# Nanobody swaps against a Methanomicrobia nucleotidyltransferase domain-containing protein

The target is a nucleotidyltransferase domain-containing protein from Methanomicrobia.

Target sequence: MNRKQIAKEFANEVTRMFGNEIENITLFGSVARGEDDTESDIDVLIIWKGDKVEGWDRLEEMAFDIFIRYNALISIKLISPAEYKNMKDFLFMKDVRKEGVVIG

Starting nanobody, numbered sequentially along the chain: QVQLVESGGGLVQPGGSLRLSCAASRSISSFSIMGWYRQAPGKERESVASHSSRGRTHYADSVKGRFTISRDNAKNTVYLQMNSLKPEDTAVYYCTTAGFKGEGSSWGQGTQVTVSS

Predicted starting complex, target first:
Amino acid sequence: MNRKQIAKEFANEVTRMFGNEIENITLFGSVARGEDDTESDIDVLIIWKGDKVEGWDRLEEMAFDIFIRYNALISIKLISPAEYKNMKDFLFMKDVRKEGVVIG
Amino acid sequence: QVQLVESGGGLVQPGGSLRLSCAASRSISSFSIMGWYRQAPGKERESVASHSSRGRTHYADSVKGRFTISRDNAKNTVYLQMNSLKPEDTAVYYCTTAGFKGEGSSWGQGTQVTVSS
Repeated sequence: MNRKQIAKEFANEVTRMFGNEIENITLFGSVARGEDDTESDIDVLIIWKGDKVEGWDRLEEMAFDIFIRYNALISIKLISPAEYKNMKDFLFMKDVRKEGVVIG
Repeated sequence: QVQLVESGGGLVQPGGSLRLSCAASRSISSFSIMGWYRQAPGKERESVASHSSRGRTHYADSVKGRFTISRDNAKNTVYLQMNSLKPEDTAVYYCTTAGFKGEGSSWGQGTQVTVSS
């Protein structure tokens, strides 16, 4: 299974578990650009409406399940809708805006 | 940005033991996955052991029962205890962290483990 497919599987599981707390899930970085290799991280941005401490807790364990299943590292950026508006000029947001692919 | 420094490698006879250390420049309690990978000459890098922030561990079949990963959050250090070492364990061992707070994976420079008589 390629890394884009793994990212979509992760996003589907997250959405199934936490649908009302997710605004969107966006793939970015080398996987989104099609420049990934077997050692590349899968970079995802999750715009999360719920409590971030609880969100990190739950999402970290789901990412670990993906790592065990596929030997693939999910790198999660977890931000609120308000933080998203305030972070438009951050370096990682350039990648998200330029090459991001919504996957959930 | 986290920096990782591996230590504890060396030359050891078959059946021997080594304990690898990975010192992190920031608190490791905030990382979801800490792990050890290895790469032997001419081979792809492979996962050896991993540890979730909630204490779940996973081991490659080739090291299960011989290697133990652990964390010491107070020292910002991850360990790999390697027992019953075999020549097949000869490799450069790398410590890594995974994806938390918007950071990608970080890797150390590696520490050489050589198992040979």

Every structure described here, and every rise, fall or lack of change in affinity, is computed rather than measured.

## S32N + F100N

Swapping in S32N + F100N leaves predicted affinity about the same. In CDR1, Asn32 keeps the contact serine makes with target Glu60 and adds a hydrogen bond to its backbone. In CDR3, Phe100 has no stable partner, whereas Asn100 rests against target Trp56 and Glu60, and binder Lys101 also settles against Trp56. The extra contacts bring no clear benefit, so the starting nanobody remains the parent sequence.

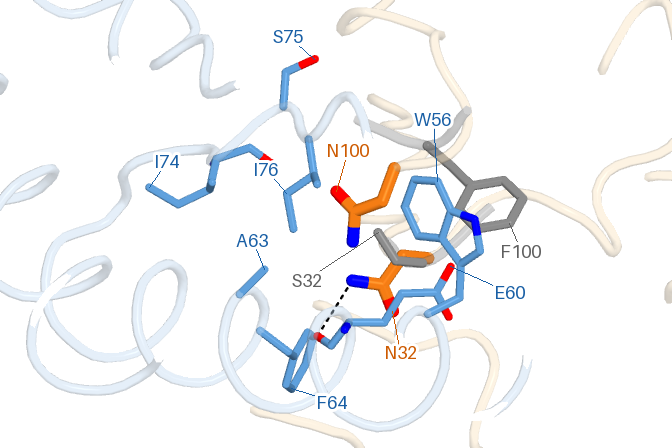
S32N + F100N, with old side chains in gray, new ones in orange and target residues, including Trp56 and Glu60, in blue. In every panel, a dashed line is a polar contact in that particular model; the text counts only contacts that most of the models share.

## R54Y + A98Y

R54Y + A98Y is predicted to be harmful and is dropped. In the parent sequence, CDR2 Arg54 forms a salt bridge with target Asp57, and CDR3 Ala98 lies against target Leu73. The variant cannot be placed reliably on the target. Crowding by a large ring at position 98 is a plausible cause, but neither swap is isolated.

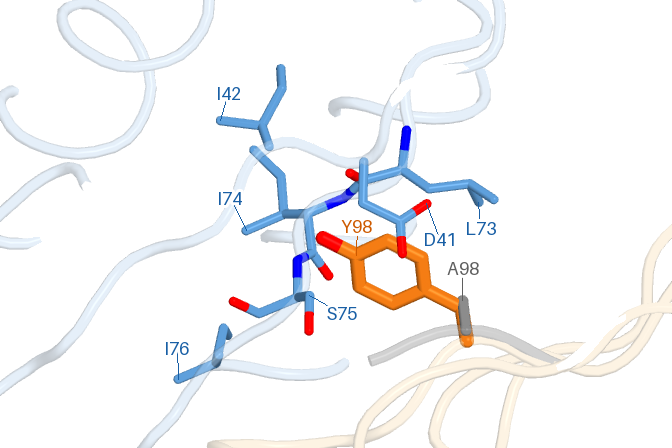
A98Y, laid onto the parent's pose, near target Asp41, Leu73 and Ser75.

## S32L + R54S + S105G

Predicted affinity decreases with S32L + R54S + S105G, and the parent sequence stays. The swaps put a hydrophobic side chain beside target Glu60, remove the charge that pairs with target Asp57, and delete a CDR3 hydroxyl that bonds to target Asp41. Without a dependable model of the new complex, their effects cannot be separated.

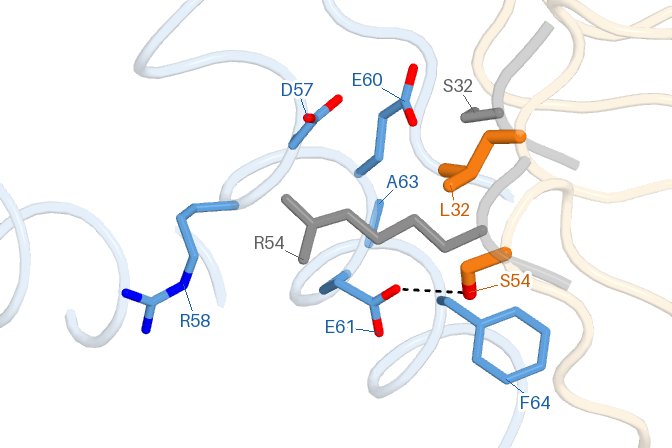
R54S and S32L near target Asp57, Glu60 and Glu61.

## F100M

On its own, F100M is predicted to be harmless, with no gain to carry forward. Neither phenylalanine nor the more flexible methionine holds a steady contact with the target here, although neighbouring binder Lys101 comes to rest on target Trp56.

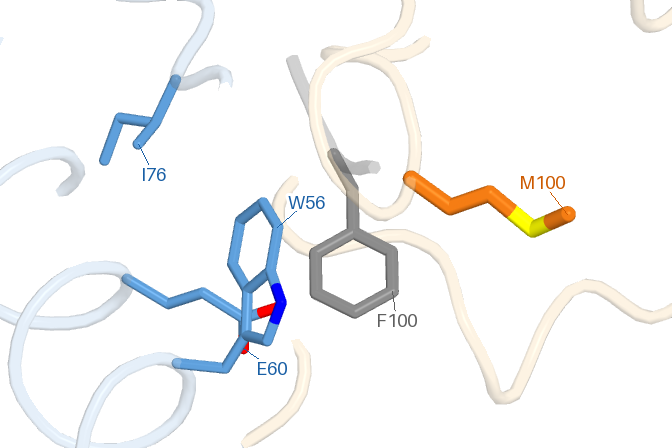
F100M with target Trp56, Glu60 and Ile76.

## S52G + G102F

The S52G + G102F variant has lower predicted affinity and is set aside. Binder Ser52 normally hydrogen-bonds to target Glu61 and touches target Phe64, while the backbone of binder Gly102 bonds to target Lys77. The variant's placement is uncertain. Losing the hydroxyl may matter, as may replacing a flexible CDR3 glycine with a bulky ring beside a target strand.

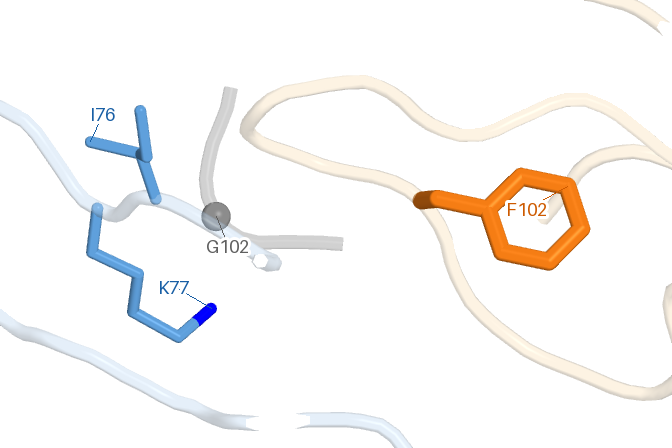
G102F, laid onto the parent's pose, beside target Ile76 and Lys77.

## S53G + R56G

Together, S53G + R56G are predicted to be harmful, so neither is kept. In the parent's CDR2, Ser53 hydrogen-bonds to target Glu60, and Arg56 lies across target Phe64 while forming salt bridges with Glu61 and Asp65 on the same helix. No reliable complex emerges for the variant. Two glycines remove these side chains and may also loosen the loop.

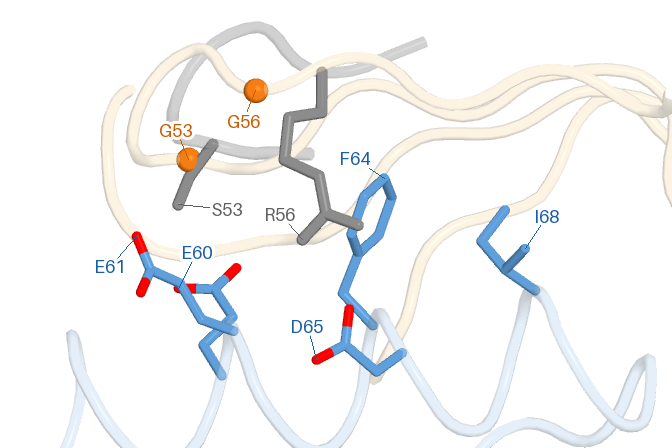
R56G and S53G with target Glu60, Glu61, Phe64 and Asp65.

## S32L + R54S + G102S

With S32L + R54S + G102S, predicted affinity decreases and the parent sequence is retained. The original residues contact target Glu60, Asp57 and Glu61, and Lys77, but their replacements cannot be located with confidence. This variant shares S32L + R54S with the earlier harmful triple, which casts suspicion on that pair without establishing a cause.

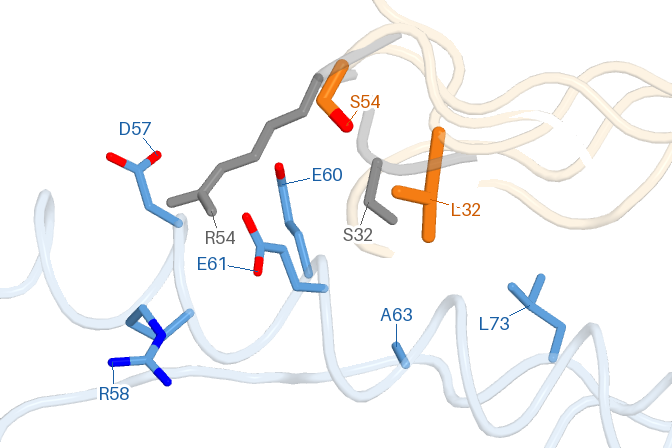
R54S and S32L alongside target Asp57, Glu60, Glu61 and Ala63.

## G99S + F100M + K101R

G99S + F100M + K101R produces a large increase in predicted affinity and becomes the parent sequence. Where Phe100 has no stable contact, Met100 nestles against target Glu60, Ala63 and Phe64, and its backbone bonds to that of target Ile76. Lys101 only grazes target Trp56, but Arg101 lies against it and forms a salt bridge with Glu60. Ser99 brushes target Leu73, where glycine has no steady partner.

Elsewhere, binder Ser32, Arg56 and Gly102 gain hydrogen bonds to target Glu60, the Glu61 backbone and Ser75, respectively. Gly102 loses its bond to target Lys77, and binder Tyr37 and Ser50 lose contact with target Phe67. CDR3 appears to reseat itself between the target's helix and strand. Since F100M alone is neutral, the gain seems to require one or both neighbouring swaps.

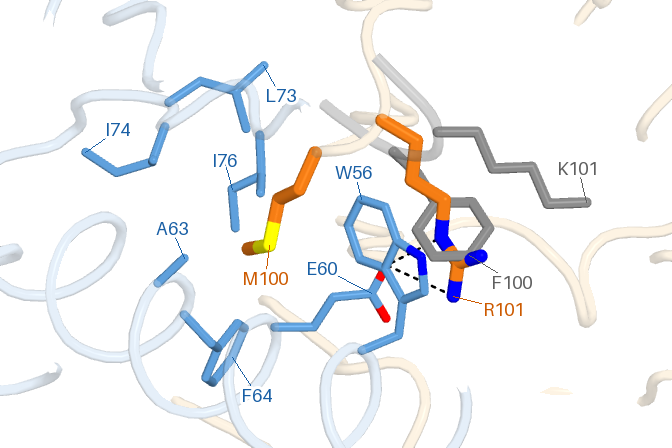
F100M and K101R with target Trp56, Glu60, Ala63, Phe64 and Ile76.

## S32T + S99R

S32T + S99R is predicted to be very harmful and is discarded. Binder Ser32 bonds to target Glu60 in the parent sequence, and Ser99 sits just within reach of target Leu73. The variant has no trustworthy bound arrangement. A long arginine may disturb the seating of CDR3, though threonine's extra methyl group could also contribute.

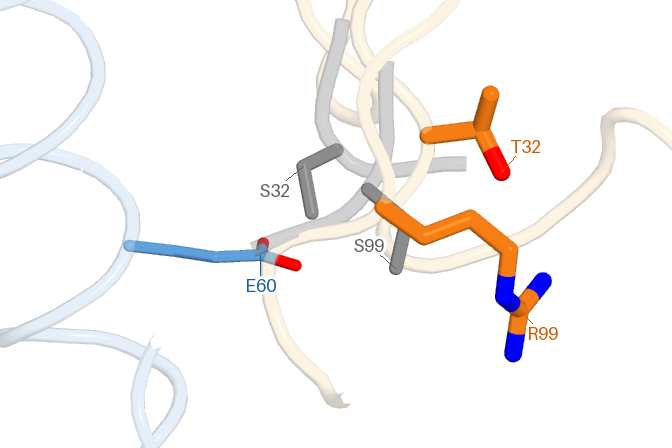
S99R and S32T with target Glu60.

## S53N + E103G

The pair S53N + E103G is predicted to be helpful, and both swaps enter the parent sequence. Binder Ser53 by now only skims target Glu60, while the longer Asn53 reaches it with a hydrogen bond. Binder position 103 has no steady contact before or after. Removing its negative charge near an acidic target, or freeing its backbone, could still help, so neither swap can take sole credit.

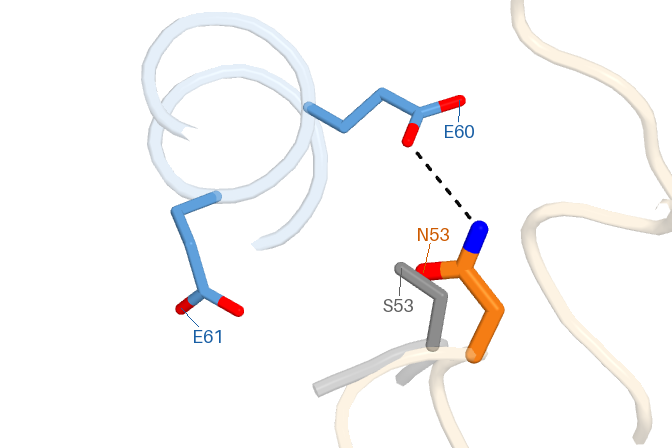
S53N beside target Glu60 and Glu61.

## R54S

Predicted affinity is essentially unchanged by R54S, which is not adopted. Binder Arg54 forms salt bridges with target Asp57 and Glu61, whereas serine offers a hydrogen bond to Glu61. These bridges appear dispensable in this parent sequence. That hints that other swaps drive the losses in the earlier triples containing R54S, although their background differs.

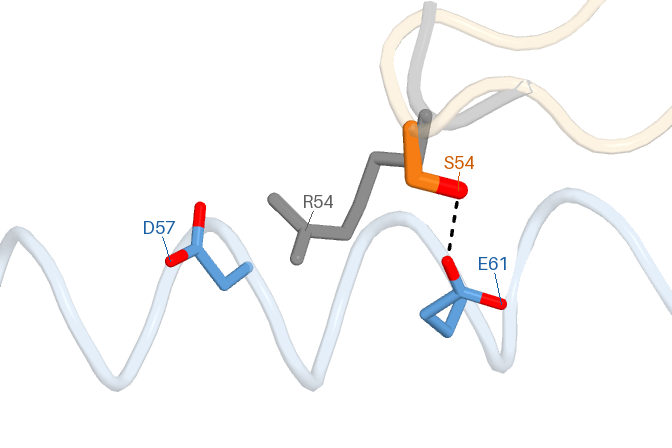
R54S with target Asp57 and Glu61.

## G104I

G104I decreases predicted affinity, so glycine stays. Binder Gly104 lightly touches target Asp41 and Leu73, and isoleucine keeps only the faint Leu73 contact. So small a difference does not explain the result. The loop may need a backbone shape that glycine allows and a branched side chain resists.

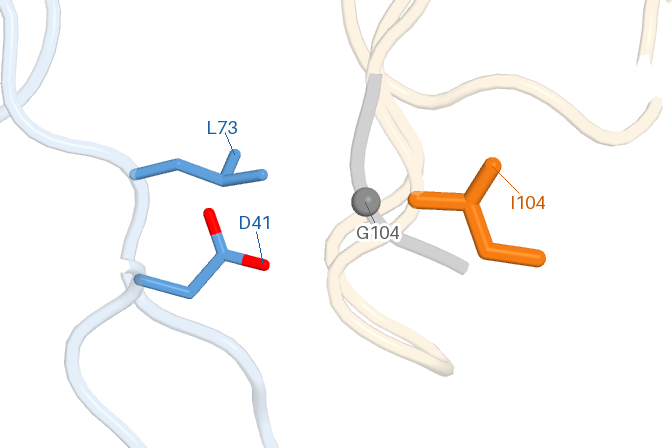
G104I near target Asp41 and Leu73.

## R54L

The R54L swap is predicted to be harmless but no improvement, leaving the parent sequence as it is. Leucine still lies against target Asp57 and Glu61, without arginine's salt bridges. With both serine and leucine tolerated, charge at binder position 54 seems to add little, perhaps because pairing charges costs them their favourable interactions with water.

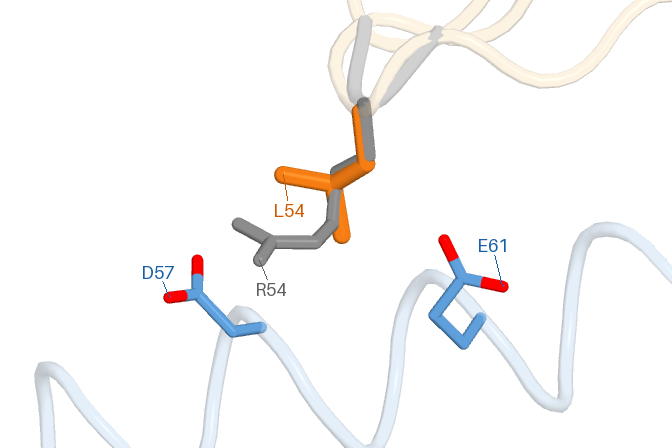
R54L beside target Asp57 and Glu61.

## M100W + G102Q

M100W + G102Q is predicted to be harmful and is not kept. Binder Trp100 retains methionine's contacts and also reaches target Phe67 and Leu73. However, Gln102 only grazes target Ser75, where glycine also brushes Ile76 and Lys77, and binder Ser32 loses its hydrogen bond to target Glu60. Either larger side chain might shift the loops, so wider contact need not mean a better fit.

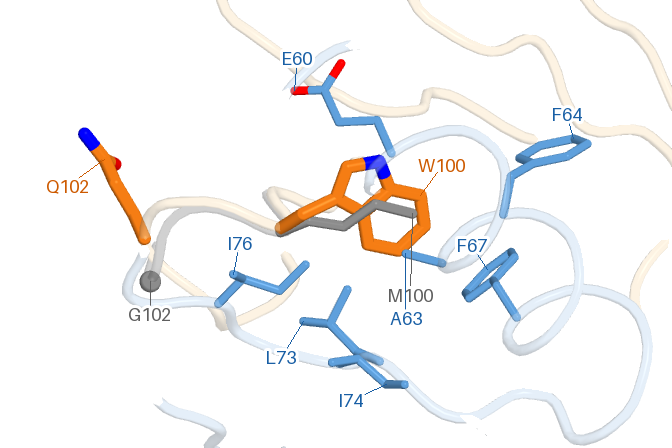
M100W + G102Q with target Glu60, Phe64, Phe67, Leu73 and Ile76.

## N53Y + S99F + R101K

Predicted affinity decreases sharply with N53Y + S99F + R101K, and the parent sequence stands. Tyr53 lacks asparagine's hydrogen bond to target Glu60, and Lys101 stays against target Trp56 but lacks arginine's salt bridge to Glu60. Phe99 loses serine's faint contact with target Leu73. Binder Gly102 regains its backbone bond to target Lys77, which does not compensate. Poorer engagement of Glu60 is a plausible cause, as is bulk at position 99, a feature shared with the S99R variant.

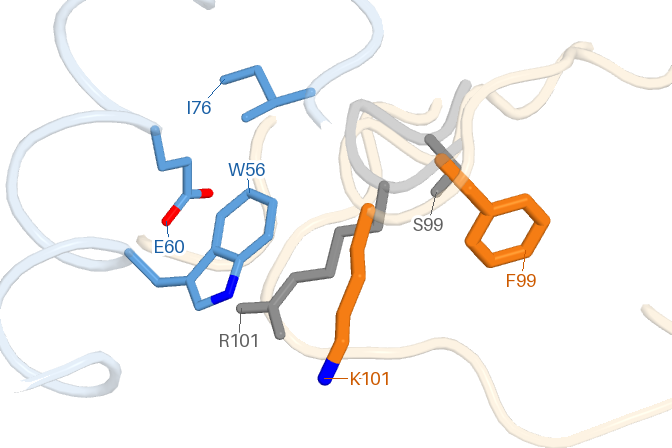
R101K and S99F with target Trp56, Glu60 and Ile76.

## S50L

S50L increases predicted affinity and joins the parent sequence. In CDR2, Ser50 touches only target Phe64, while Leu50 covers both Phe64 and Phe67. Binder Ser52 also gains a hydrogen bond to target Glu61. This swap is isolated, and its benefit probably comes from matching an aromatic patch with a hydrophobic side chain in place of a small polar one.

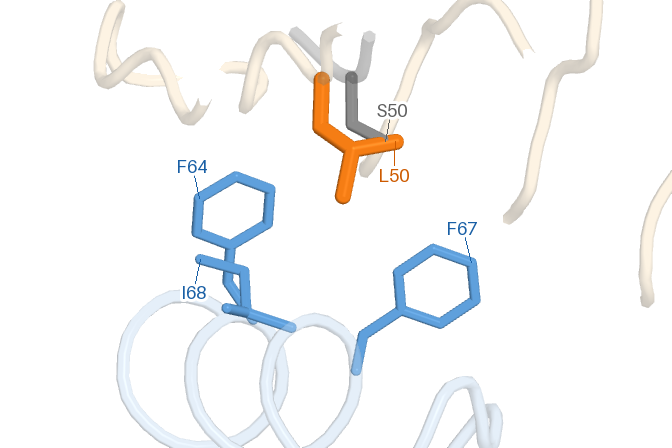
S50L with target Phe64, Phe67 and Ile68.

## N53S + R54S

N53S + R54S is predicted to be harmless, without a gain, and is not carried forward. In the current parent sequence, Asn53 no longer holds a steady contact, and serine there just reaches target Glu60. Ser54 trades arginine's salt bridge with target Asp57 for a hydrogen bond to target Glu61, while binder Ser52 loses its own bond to Glu61. Neither Asn53 nor Arg54 appears essential here.

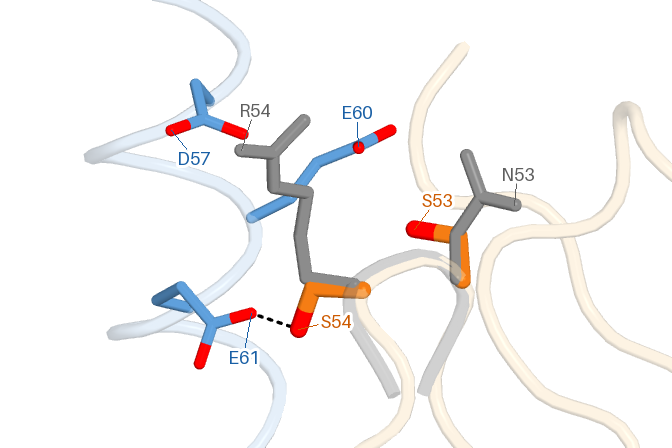
R54S and N53S near target Asp57, Glu60 and Glu61.

## S50L + S53N + G99S + F100M + K101R + E103G

The best design carries these six swaps. Its predicted affinity is far higher than that of the starting nanobody, and its interface is modelled with confidence.

Final sequence: QVQLVESGGGLVQPGGSLRLSCAASRSISSFSIMGWYRQAPGKERESVALHSNRGRTHYADSVKGRFTISRDNAKNTVYLQMNSLKPEDTAVYYCTTASMRGGGSSWGQGTQVTVSS

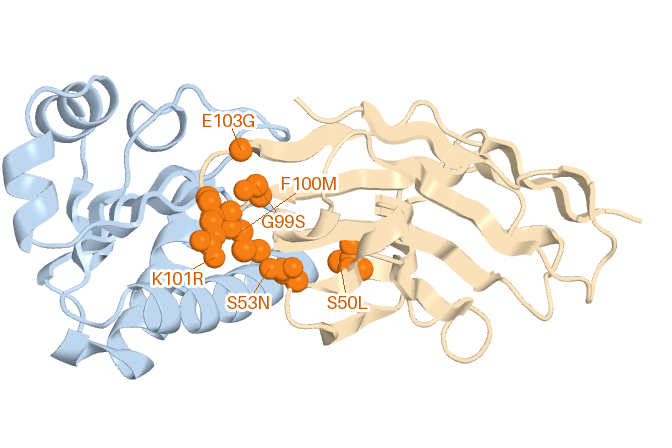
The whole final complex, with the target in pale blue, the binder in pale orange and side chains that differ from the start as orange spheres.

## What this target wants from a binder

The predictions favor hydrophobic cover for the target helix around Ala63, Phe64 and Phe67, supplied by binder Ile33, Leu50 and Met100. Nearby, binder His58 meets target Ile68, a small Ala98 meets target Leu73, and framework Tyr37 hydrogen-bonds to target Asn71.

They also favor polar and positive partners for the helix's acidic residues. Binder Ser32 and Arg101 engage target Glu60, with Arg101 also resting on target Trp56. Binder Ser52 and Arg56 engage target Glu61, and Arg56 reaches Asp65 as well. In CDR3, Ser99, Met100 and Arg101 are best kept as a set, with the backbones of Met100 and Gly102 bonding to target Ile76 and Ser75. Binder position 54 tolerates serine or leucine, and position 53 appears to accept serine as well as asparagine.

The predictions argue against isoleucine in place of binder Gly104. On evidence from combined swaps only, they also disfavor bulky residues at binder positions 98 and 99, tryptophan at 100, replacing Gly102, leucine or threonine at 32, and stripping CDR2 contact residues down to glycine.